# Designing a minibinder for a MerR family regulator

The target is a DNA-binding transcriptional regulator of the MerR family, from Gammaproteobacteria. The site is a mostly helical surface where tyrosines and a leucine sit among small polar residues and several arginines.

Target sequence: MYRISELAAKVGLSRSTLLYYEKMGLISSRRQANGYRAYSDQDLQQLKLLQQLQAGGLTLRECQACLETRIDRTLLLERLQTLEQEITEKQQSRDLLASMLGMASMRGGTRHWKARHRERT

The starting binder, 73 residues long: RREALDRYERRARRAFRRFLARHPRIGRGLREALERSFERQLRFAAEILDPDDLDIDDDDFSEFFIRLLENER

Modelled complex:
């Protein structure tokens, strides 16, 4: 069992963020015999899965929806991989467009420096 | 206790006002939704946090506010 500060340290998130996630139903504290609230190992594992999904490109709302379905962990990871691939493809397209705009930019047409200022030997 | 809770609530509200001031592009409707969600969250936090955990600083709130904004968009 973890106090909120211990859980926050383990996952690298703020306490305010953890409270927000608890209000959303992603984790759940329970009151212990000593009167303090604590989180379980299952809550820790849930947060680690949430972080993997977010690294895979899902919004918090999408993560919440996926976790509510009780889907097999393997199925969730497969969906994560699919979304990561789609995001990578969109990022590559965006980078291409940005490069084309940089070459045609109204202000980028002025040669300021070549990225390196070199002596003329 | 009550004093610690009052300090927590004042700090949270001050931090939230500063966050909103840094995001002037938030339209009226989204801002009102954020304000309602923030107030509900503040009440929830006050019920859940043990007194020892009420000493939360501005950096702690900033991460939460970003997540709140992303979720309401």
């Amino acid at each position: 069992m973890y106090r909120i500060s211990e859980l926050a340290a383990k996952v690298g998130l703020s306490r305010s963020t953890l409270l927000y996630y608890e209000k959303m139903g992603l984790i759940s504290s329970r009151r212990q015999a000593n009167g303090y609230r604590a989180y379980s190992d299952q809550d820790l594992q849930q947060l680690k899965l949430l972080q993997q999904l977010q690294a895979g490109g899902l919004t918090l709302r999408e993560c919440q929806a996926c976790l509510e379905t009780r889907i097999d962990r393997t199925l969730l990871l497969e969906r994560l991989q699919t979304l990561e691939q789609e995001i990578t493809e969109k990022q590559q397209s965006r980078d291409l467009l940005a490069s084309m705009l940089g070459m045609a930019s109204m202000r980028g047409g002025t040669r300021h420096w070549k990225a390196r200022h070199r002596e003329r030997t | 206790r009550r004093e610690a809770l009052d300090r927590y609530e004042r700090r949270a509200r001050r931090a939230f006002r500063r966050f909103l001031a840094r995001h002037p592009r938030i339209g009226r409707g989204l801002r009102e939704a954020l304000e309602r969600s923030f107030e509900r969250q503040l009440r929830f936090a006050a019920e859940i946090l043990d007194p020892d955990d009420l000493d939360i600083d501005d950096d702690d709130f900033s991460e939460f506010f970003i997540r709140l904004l992303e979720n309401e968009r």

The binder's helix 2 lies against target L19, Y20, E22 and K23. An acidic stretch of loops and helix 3 meets target R3, R15 and R37, while helix 4 runs from target S14 past Y20 to R61.

All structures and effects here are computed, with each predicted complex judged at its interface, and none is measured. Every variant is compared with the parent sequence, meaning the best design so far. Changes are always in the binder.

## The acidic stretch and its neighbours

The first variant changes I to K at position 48, D to T at 53 and D to E at 60. The predicted effect is strongly negative. In the parent, I48 touches target L19 and R37, while D53 and D60 form salt bridges with target R3 and R15. Adding a positive charge and removing a negative one near these arginines could be costly, but the variant cannot be placed reliably on the target.

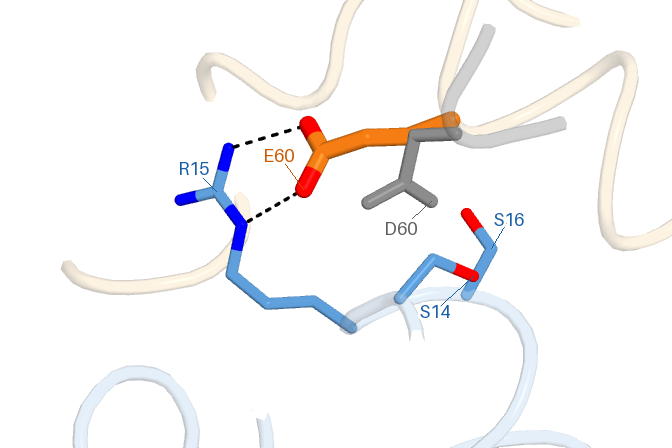
D to E at position 60 beside target S14, R15 and S16, with the old side chain gray, the new one orange and target residues blue. These views use one predicted model apiece and draw its polar contacts as dashes; some don't hold up in repeat predictions, and the text doesn't count them.

Next come Q to H at position 41, I to E at 56 and N to R at 71. Predicted binding is sharply reduced. H41 touches target S16 and L19 but lacks the glutamine's hydrogen bond to the L19 backbone, and E56 bonds to target R15 through its main chain. R71 gives up hydrogen bonds to target Y20 and R61 and brings a positive charge close to R61, a plausible source of repulsion.

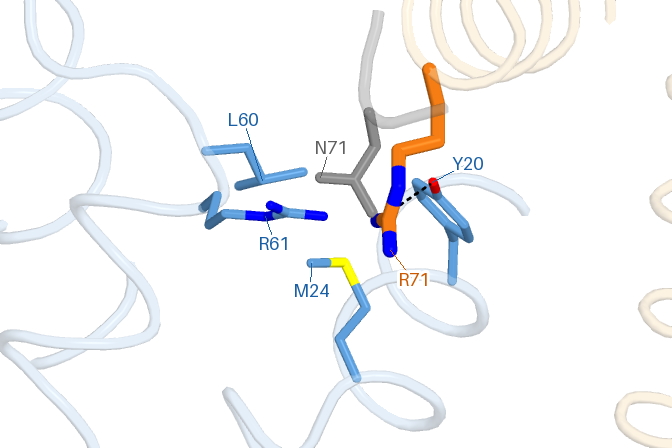
N to R at position 71, with target Y20, M24, L60 and R61.

Changing R to K at position 40 and D to N at 50 is predicted to impair binding severely. No dependable complex emerges. Lysine keeps the positive charge that sits near target K23, while asparagine removes the charge behind D50's salt bridge to target R3. The second seems the more disruptive change, though they are not tested apart.

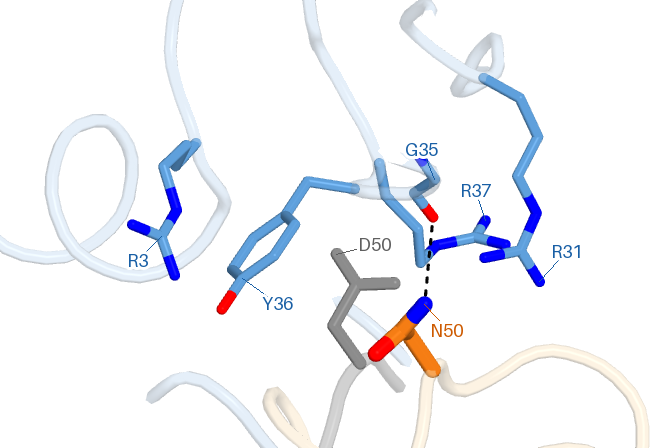
D to N at position 50, among target R3, R31, G35, Y36 and R37.

A variant with I to L at position 56, D to T at 60 and E to D at 63 is far inferior by the score. Its position on the target is uncertain. In the parent, D60 and E63 hydrogen bond along target S14 to T17. Threonine has no charge for target R15, and aspartate may be too short to stand in for E63.

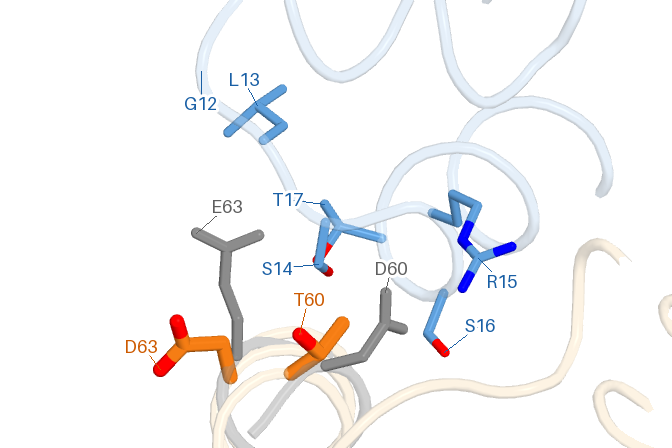
D to T at position 60 and E to D at 63, laid onto the parent's pose near target S14, R15, S16 and T17.

## Helix 2 and the start of helix 4

With F to Y at position 44, D to E at 50 and E to L at 72, predicted binding falls steeply. Y44 keeps contact with target K23 but loses E22. E50 pairs with target R31 in place of R3, and binder D53 leaves target R3 and I4 for R37, so the acidic stretch appears to shift. Position 72 hardly engages the target in either form.

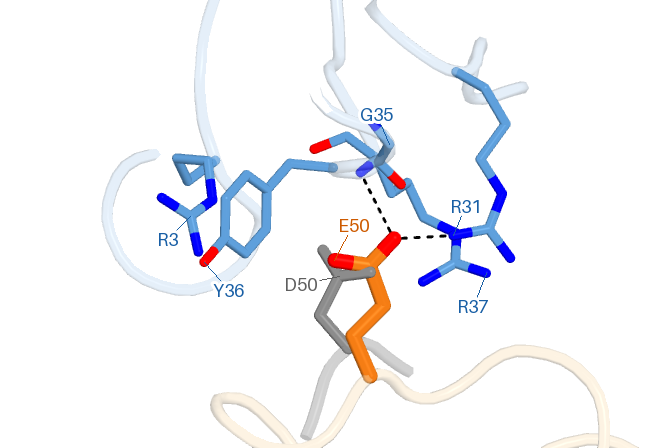
D to E at position 50, with target R3, R31, Y36 and R37.

The pair F to M at position 44 and I to Y at 56 has a large negative predicted effect. A flexible chain replaces the ring lying against target E22 and K23, and a bulky ring replaces the isoleucine beside target R15. Without a trustworthy model of the complex, the cause stays open.

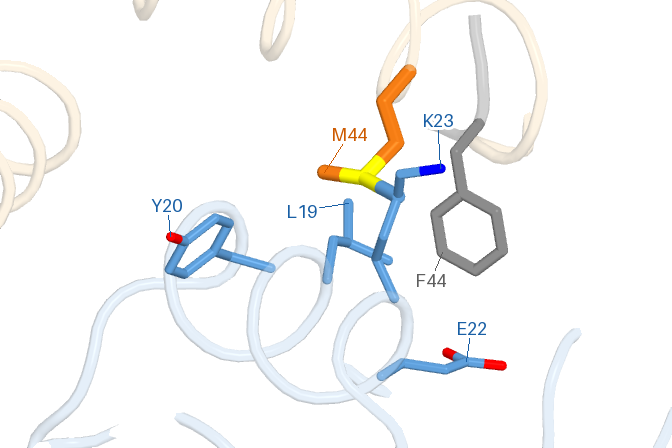
F to M at position 44, next to target L19, Y20, E22 and K23.

Changing D to E at position 53, E to K at 63 and F to W at 64 is predicted to diminish binding greatly. The binder finds no convincing placement. Lysine cannot accept the hydrogen bonds that glutamate can take from target S14 and T17, and tryptophan may crowd the spot where F64 meets target S16 and Y20.

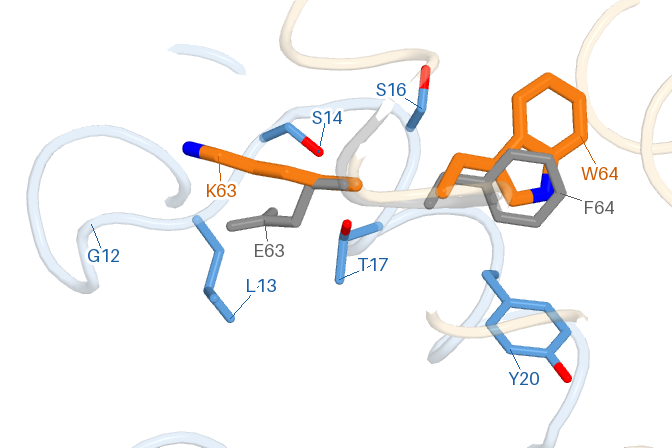
F to W at position 64 and E to K at 63, overlaid on the parent's pose by target S14, S16, T17 and Y20.

The next variant has D to N at position 50, D to P at 60 and E to A at 63. Predicted binding is much reduced. It strips out the carboxylates facing target R3, R15 and S14, and proline also constrains the loop. The modelled arrangement is too uncertain to show which loss matters.

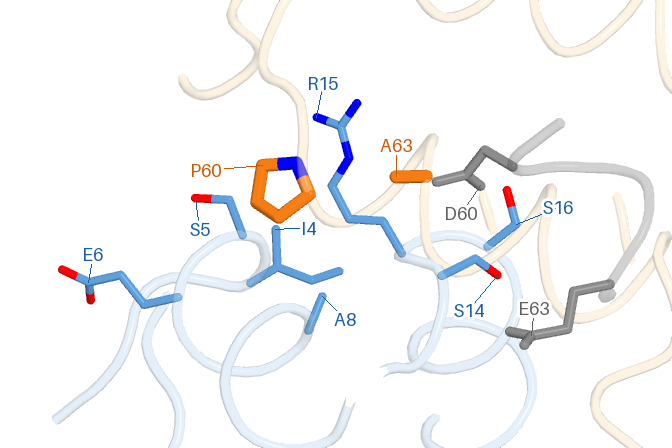
D to P at position 60 and E to A at 63, laid onto the parent's pose with target I4, S14, R15 and S16.

For F to Y at position 44 with E to T at 63, the predicted effect is heavily negative. Again the complex is poorly defined. Threonine can hydrogen bond, but probably lacks the reach of E63 toward target S14 and T17. The added hydroxyl at 44 may contribute too.

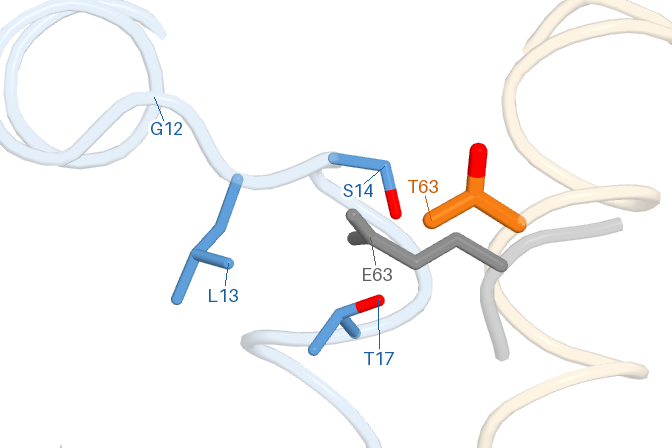
E to T at position 63, beside target G12, L13, S14 and T17.

Combining F to E at position 44, L to Y at 49 and I to D at 56 is predicted to impair binding badly. No clear binding mode results. E44 puts an acid where the parent touches target E22, and tyrosine may be too large for L49's place against target I4 and L19.

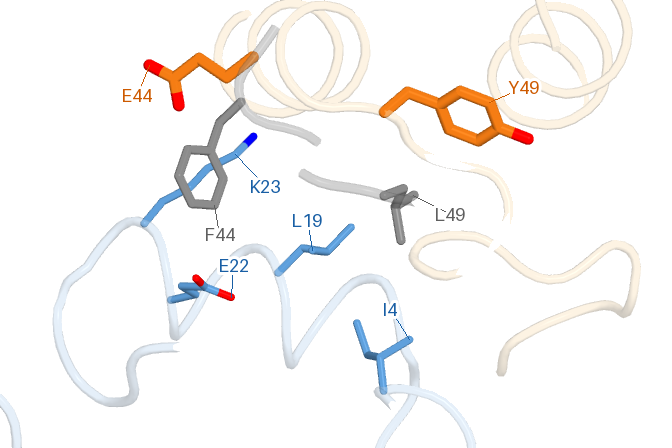
F to E at position 44 and L to Y at 49, with target I4, L19, E22 and K23.

## Around the target's S16 and Y20

Changing D to Y at position 60, E to R at 63 and F to L at 64 gives a variant that is far inferior by the score. It cannot be positioned with confidence. Acids near target R15 give way to a ring and a positive charge, while the side chain against target Y20 shrinks. Any of these could be responsible.

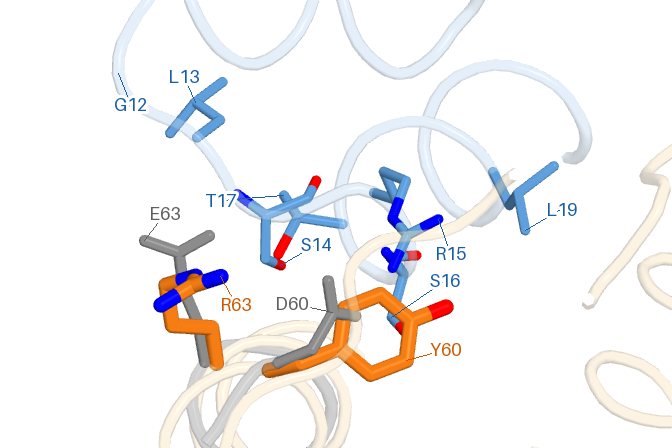
D to Y at position 60 and E to R at 63, superimposed on the parent's pose near target S14, R15, S16 and T17.

With Q to F at position 41 and I to E at 56, predicted binding is improved. F41 trades a hydrogen bond to the target's L19 backbone for contact across S16, L19 and Y20, a patch that plausibly suits a hydrophobic ring. E56 makes no lasting contact and also appeared in an earlier, much poorer variant, so F41 is the likelier contributor, though it is not isolated. Elsewhere, binder Y8 gains a hydrogen bond to target S16, and binder D60 loses some of its contacts. This becomes the parent sequence.

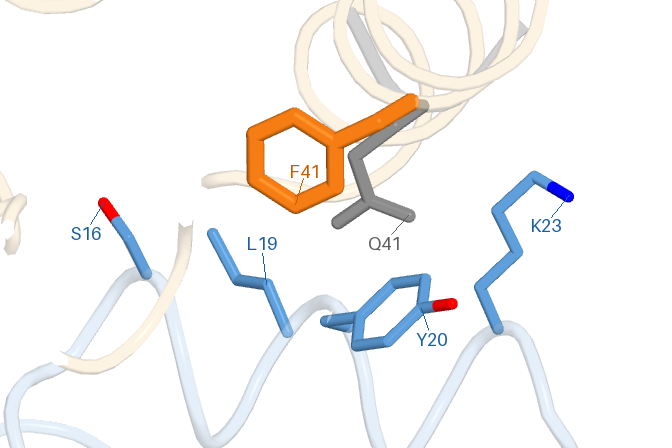
Q to F at position 41, with target S16, L19, Y20 and K23.

The next changes are I to N at position 48, D to E at 52 and N to Y at 71. Together they are predicted to boost binding. Y71 gives up a hydrogen bond to target Y20, but lies against target M24, L60, R61 and Q64 and hydrogen bonds to Q64. A large, neutral ring seems to fill this area better than asparagine.

The other changes shed contacts. N48 keeps only a main-chain hydrogen bond to target R37, and E52 touches target Y36 without the former hydrogen bond. That suggests Y71 as the source of the gain, without proving it. All three carry forward into the new parent sequence.

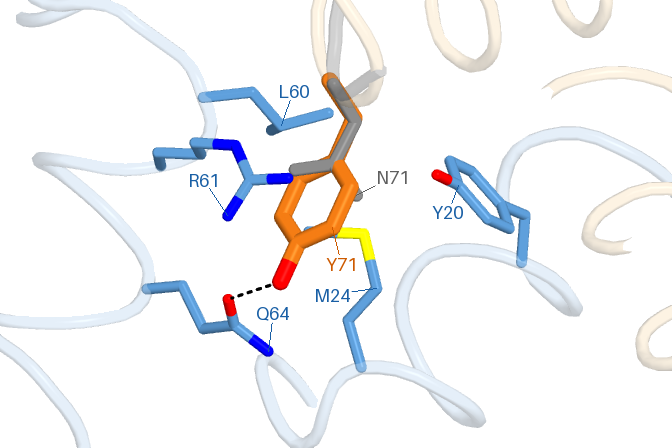
N to Y at position 71, among target Y20, M24, L60, R61 and Q64.

## The flanks of the central helix

Changing F to R at position 44 and R to M at 67 has a strongly negative predicted effect. R44 loses the ring's contact with target L19 and E22 and sits near the like charge of target R37. M67 touches more of the target, including T17 and L60, but cannot keep the hydrogen bond to target Y21. Extra contact alone does not appear to be enough.

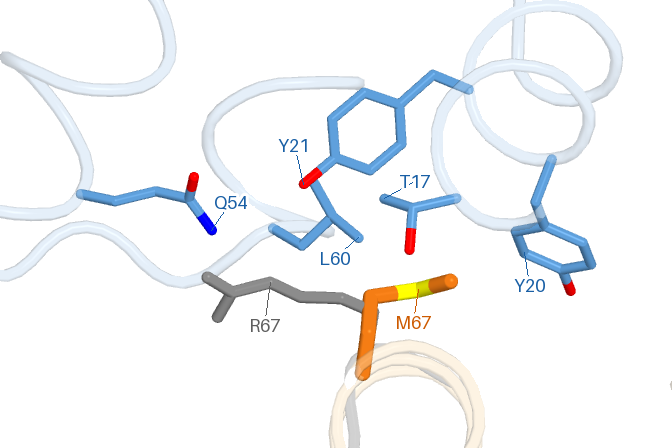
R to M at position 67, with target T17, Y20, Y21, Q54 and L60.

Predicted binding is reduced by N to R at position 48 with E to L at 52. R48 gains a salt bridge to target E22 but also approaches target R37, and L52 still touches target Y36. Farther away, binder E63 loses hydrogen bonds to target S14 and T17. That loss and the charge repulsion may outweigh the new salt bridge.

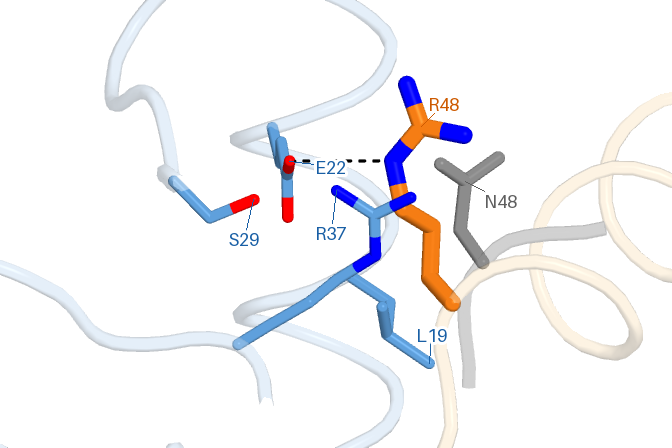
N to R at position 48, beside target L19, E22, S29 and R37.

The variant with F to M at position 44 and R to Q at 67 is predicted to diminish binding substantially. M44 still touches target L19 and K23, but not E22. Q67 keeps the hydrogen bond to target Y21 yet no longer lies against Y20 and Y21, so that bond alone does not rescue the pair. Binder F61 also loses contact with target S16, suggesting that helix 4 sits less snugly.

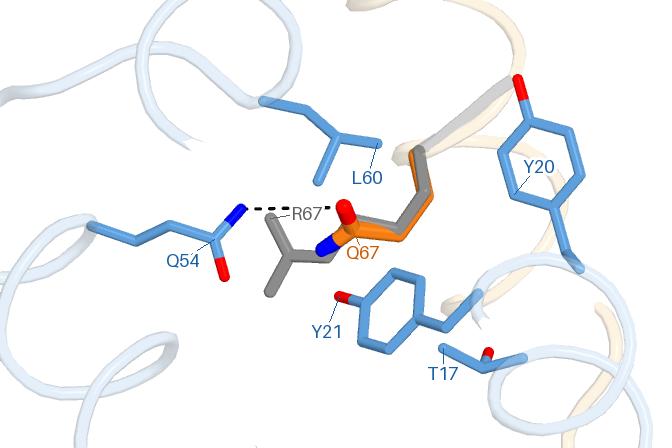
R to Q at position 67, with target T17, Y20, Y21, Q54 and L60.

For R to E at position 22 and F to Y at 44, the predicted effect is negative. Binder position 22 stays clear of the target. Y44 keeps the phenylalanine's contacts and adds a hydrogen bond to target E22, but helix 4 loses contacts with target S16 and T17. The hydroxyl may nudge the binder, though an indirect effect from position 22 is also possible.

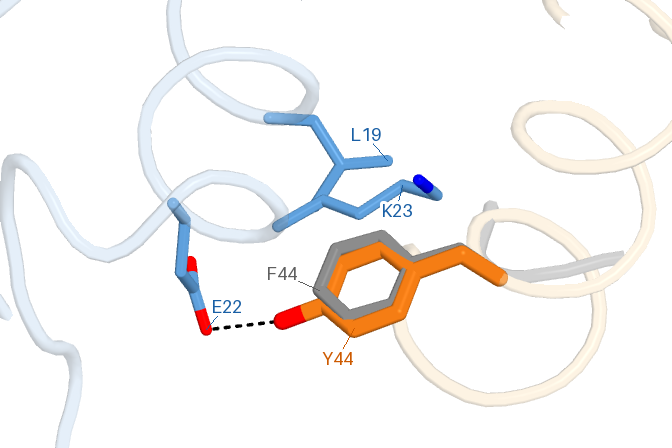
F to Y at position 44, next to target L19, E22 and K23.

Changing S to L at position 37, D to N at 58 and E to W at 72 is predicted to impair binding severely. The complex cannot be modelled with confidence. In the parent, these residues only graze target Y20, R15 and R61 respectively, so their contacts do not explain so large a drop.

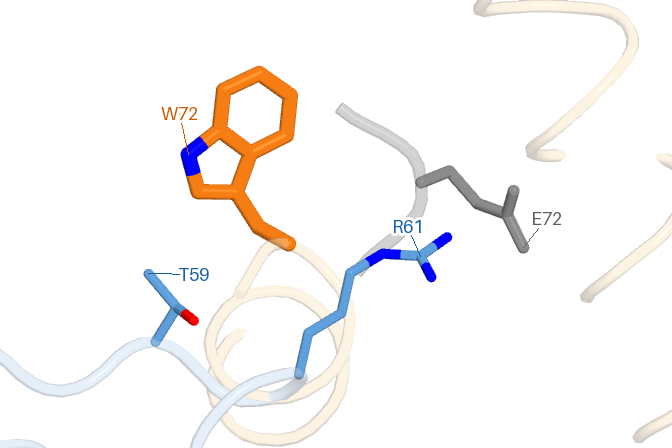
E to W at position 72, laid onto the parent's pose near target T59 and R61.

## What this target wants from a binder

The best design overall carries F41, N48, E52, E56 and Y71. It is superior to the start by the score, and its interface is predicted with confidence.

Final sequence: RREALDRYERRARRAFRRFLARHPRIGRGLREALERSFERFLRFAAENLDPEDLDEDDDDFSEFFIRLLEYER

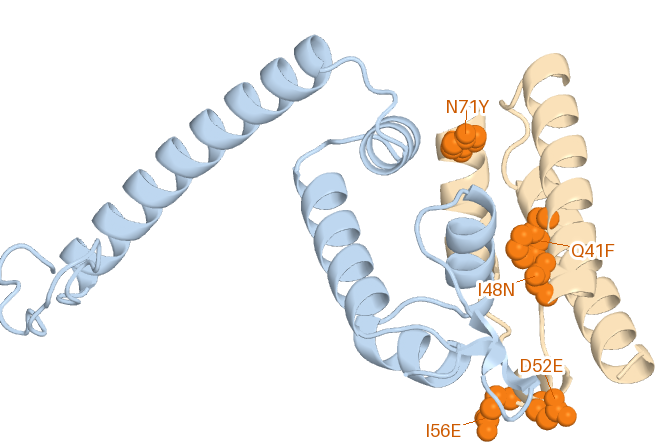
The final complex, with the target pale blue, the binder pale orange and side chains that differ from the start as orange spheres.

The predictions favor a hydrophobic centre, with binder F41, F44, L49, F64 and L68 covering target L19 and Y20. At one edge they favor a large ring that can hydrogen bond, Y71, against target M24, L60, R61 and Q64.

Around that centre, they favor acids at binder positions 50 and 53, which pair with target R31 and R3 in the final model. They also favor a glutamate at 63 to reach target S14 and T17, and an arginine at 67 that both lies against and hydrogen bonds to target Y21.

The predictions argue against new positive charges at 44, 48 or 71, close to the target's arginines. Every variant replacing F44 or E63 also fares worse, as does every one replacing D60, although that residue is not among the final contacts. Because changes always come in groups, these are patterns across variants, and no single position is tested alone.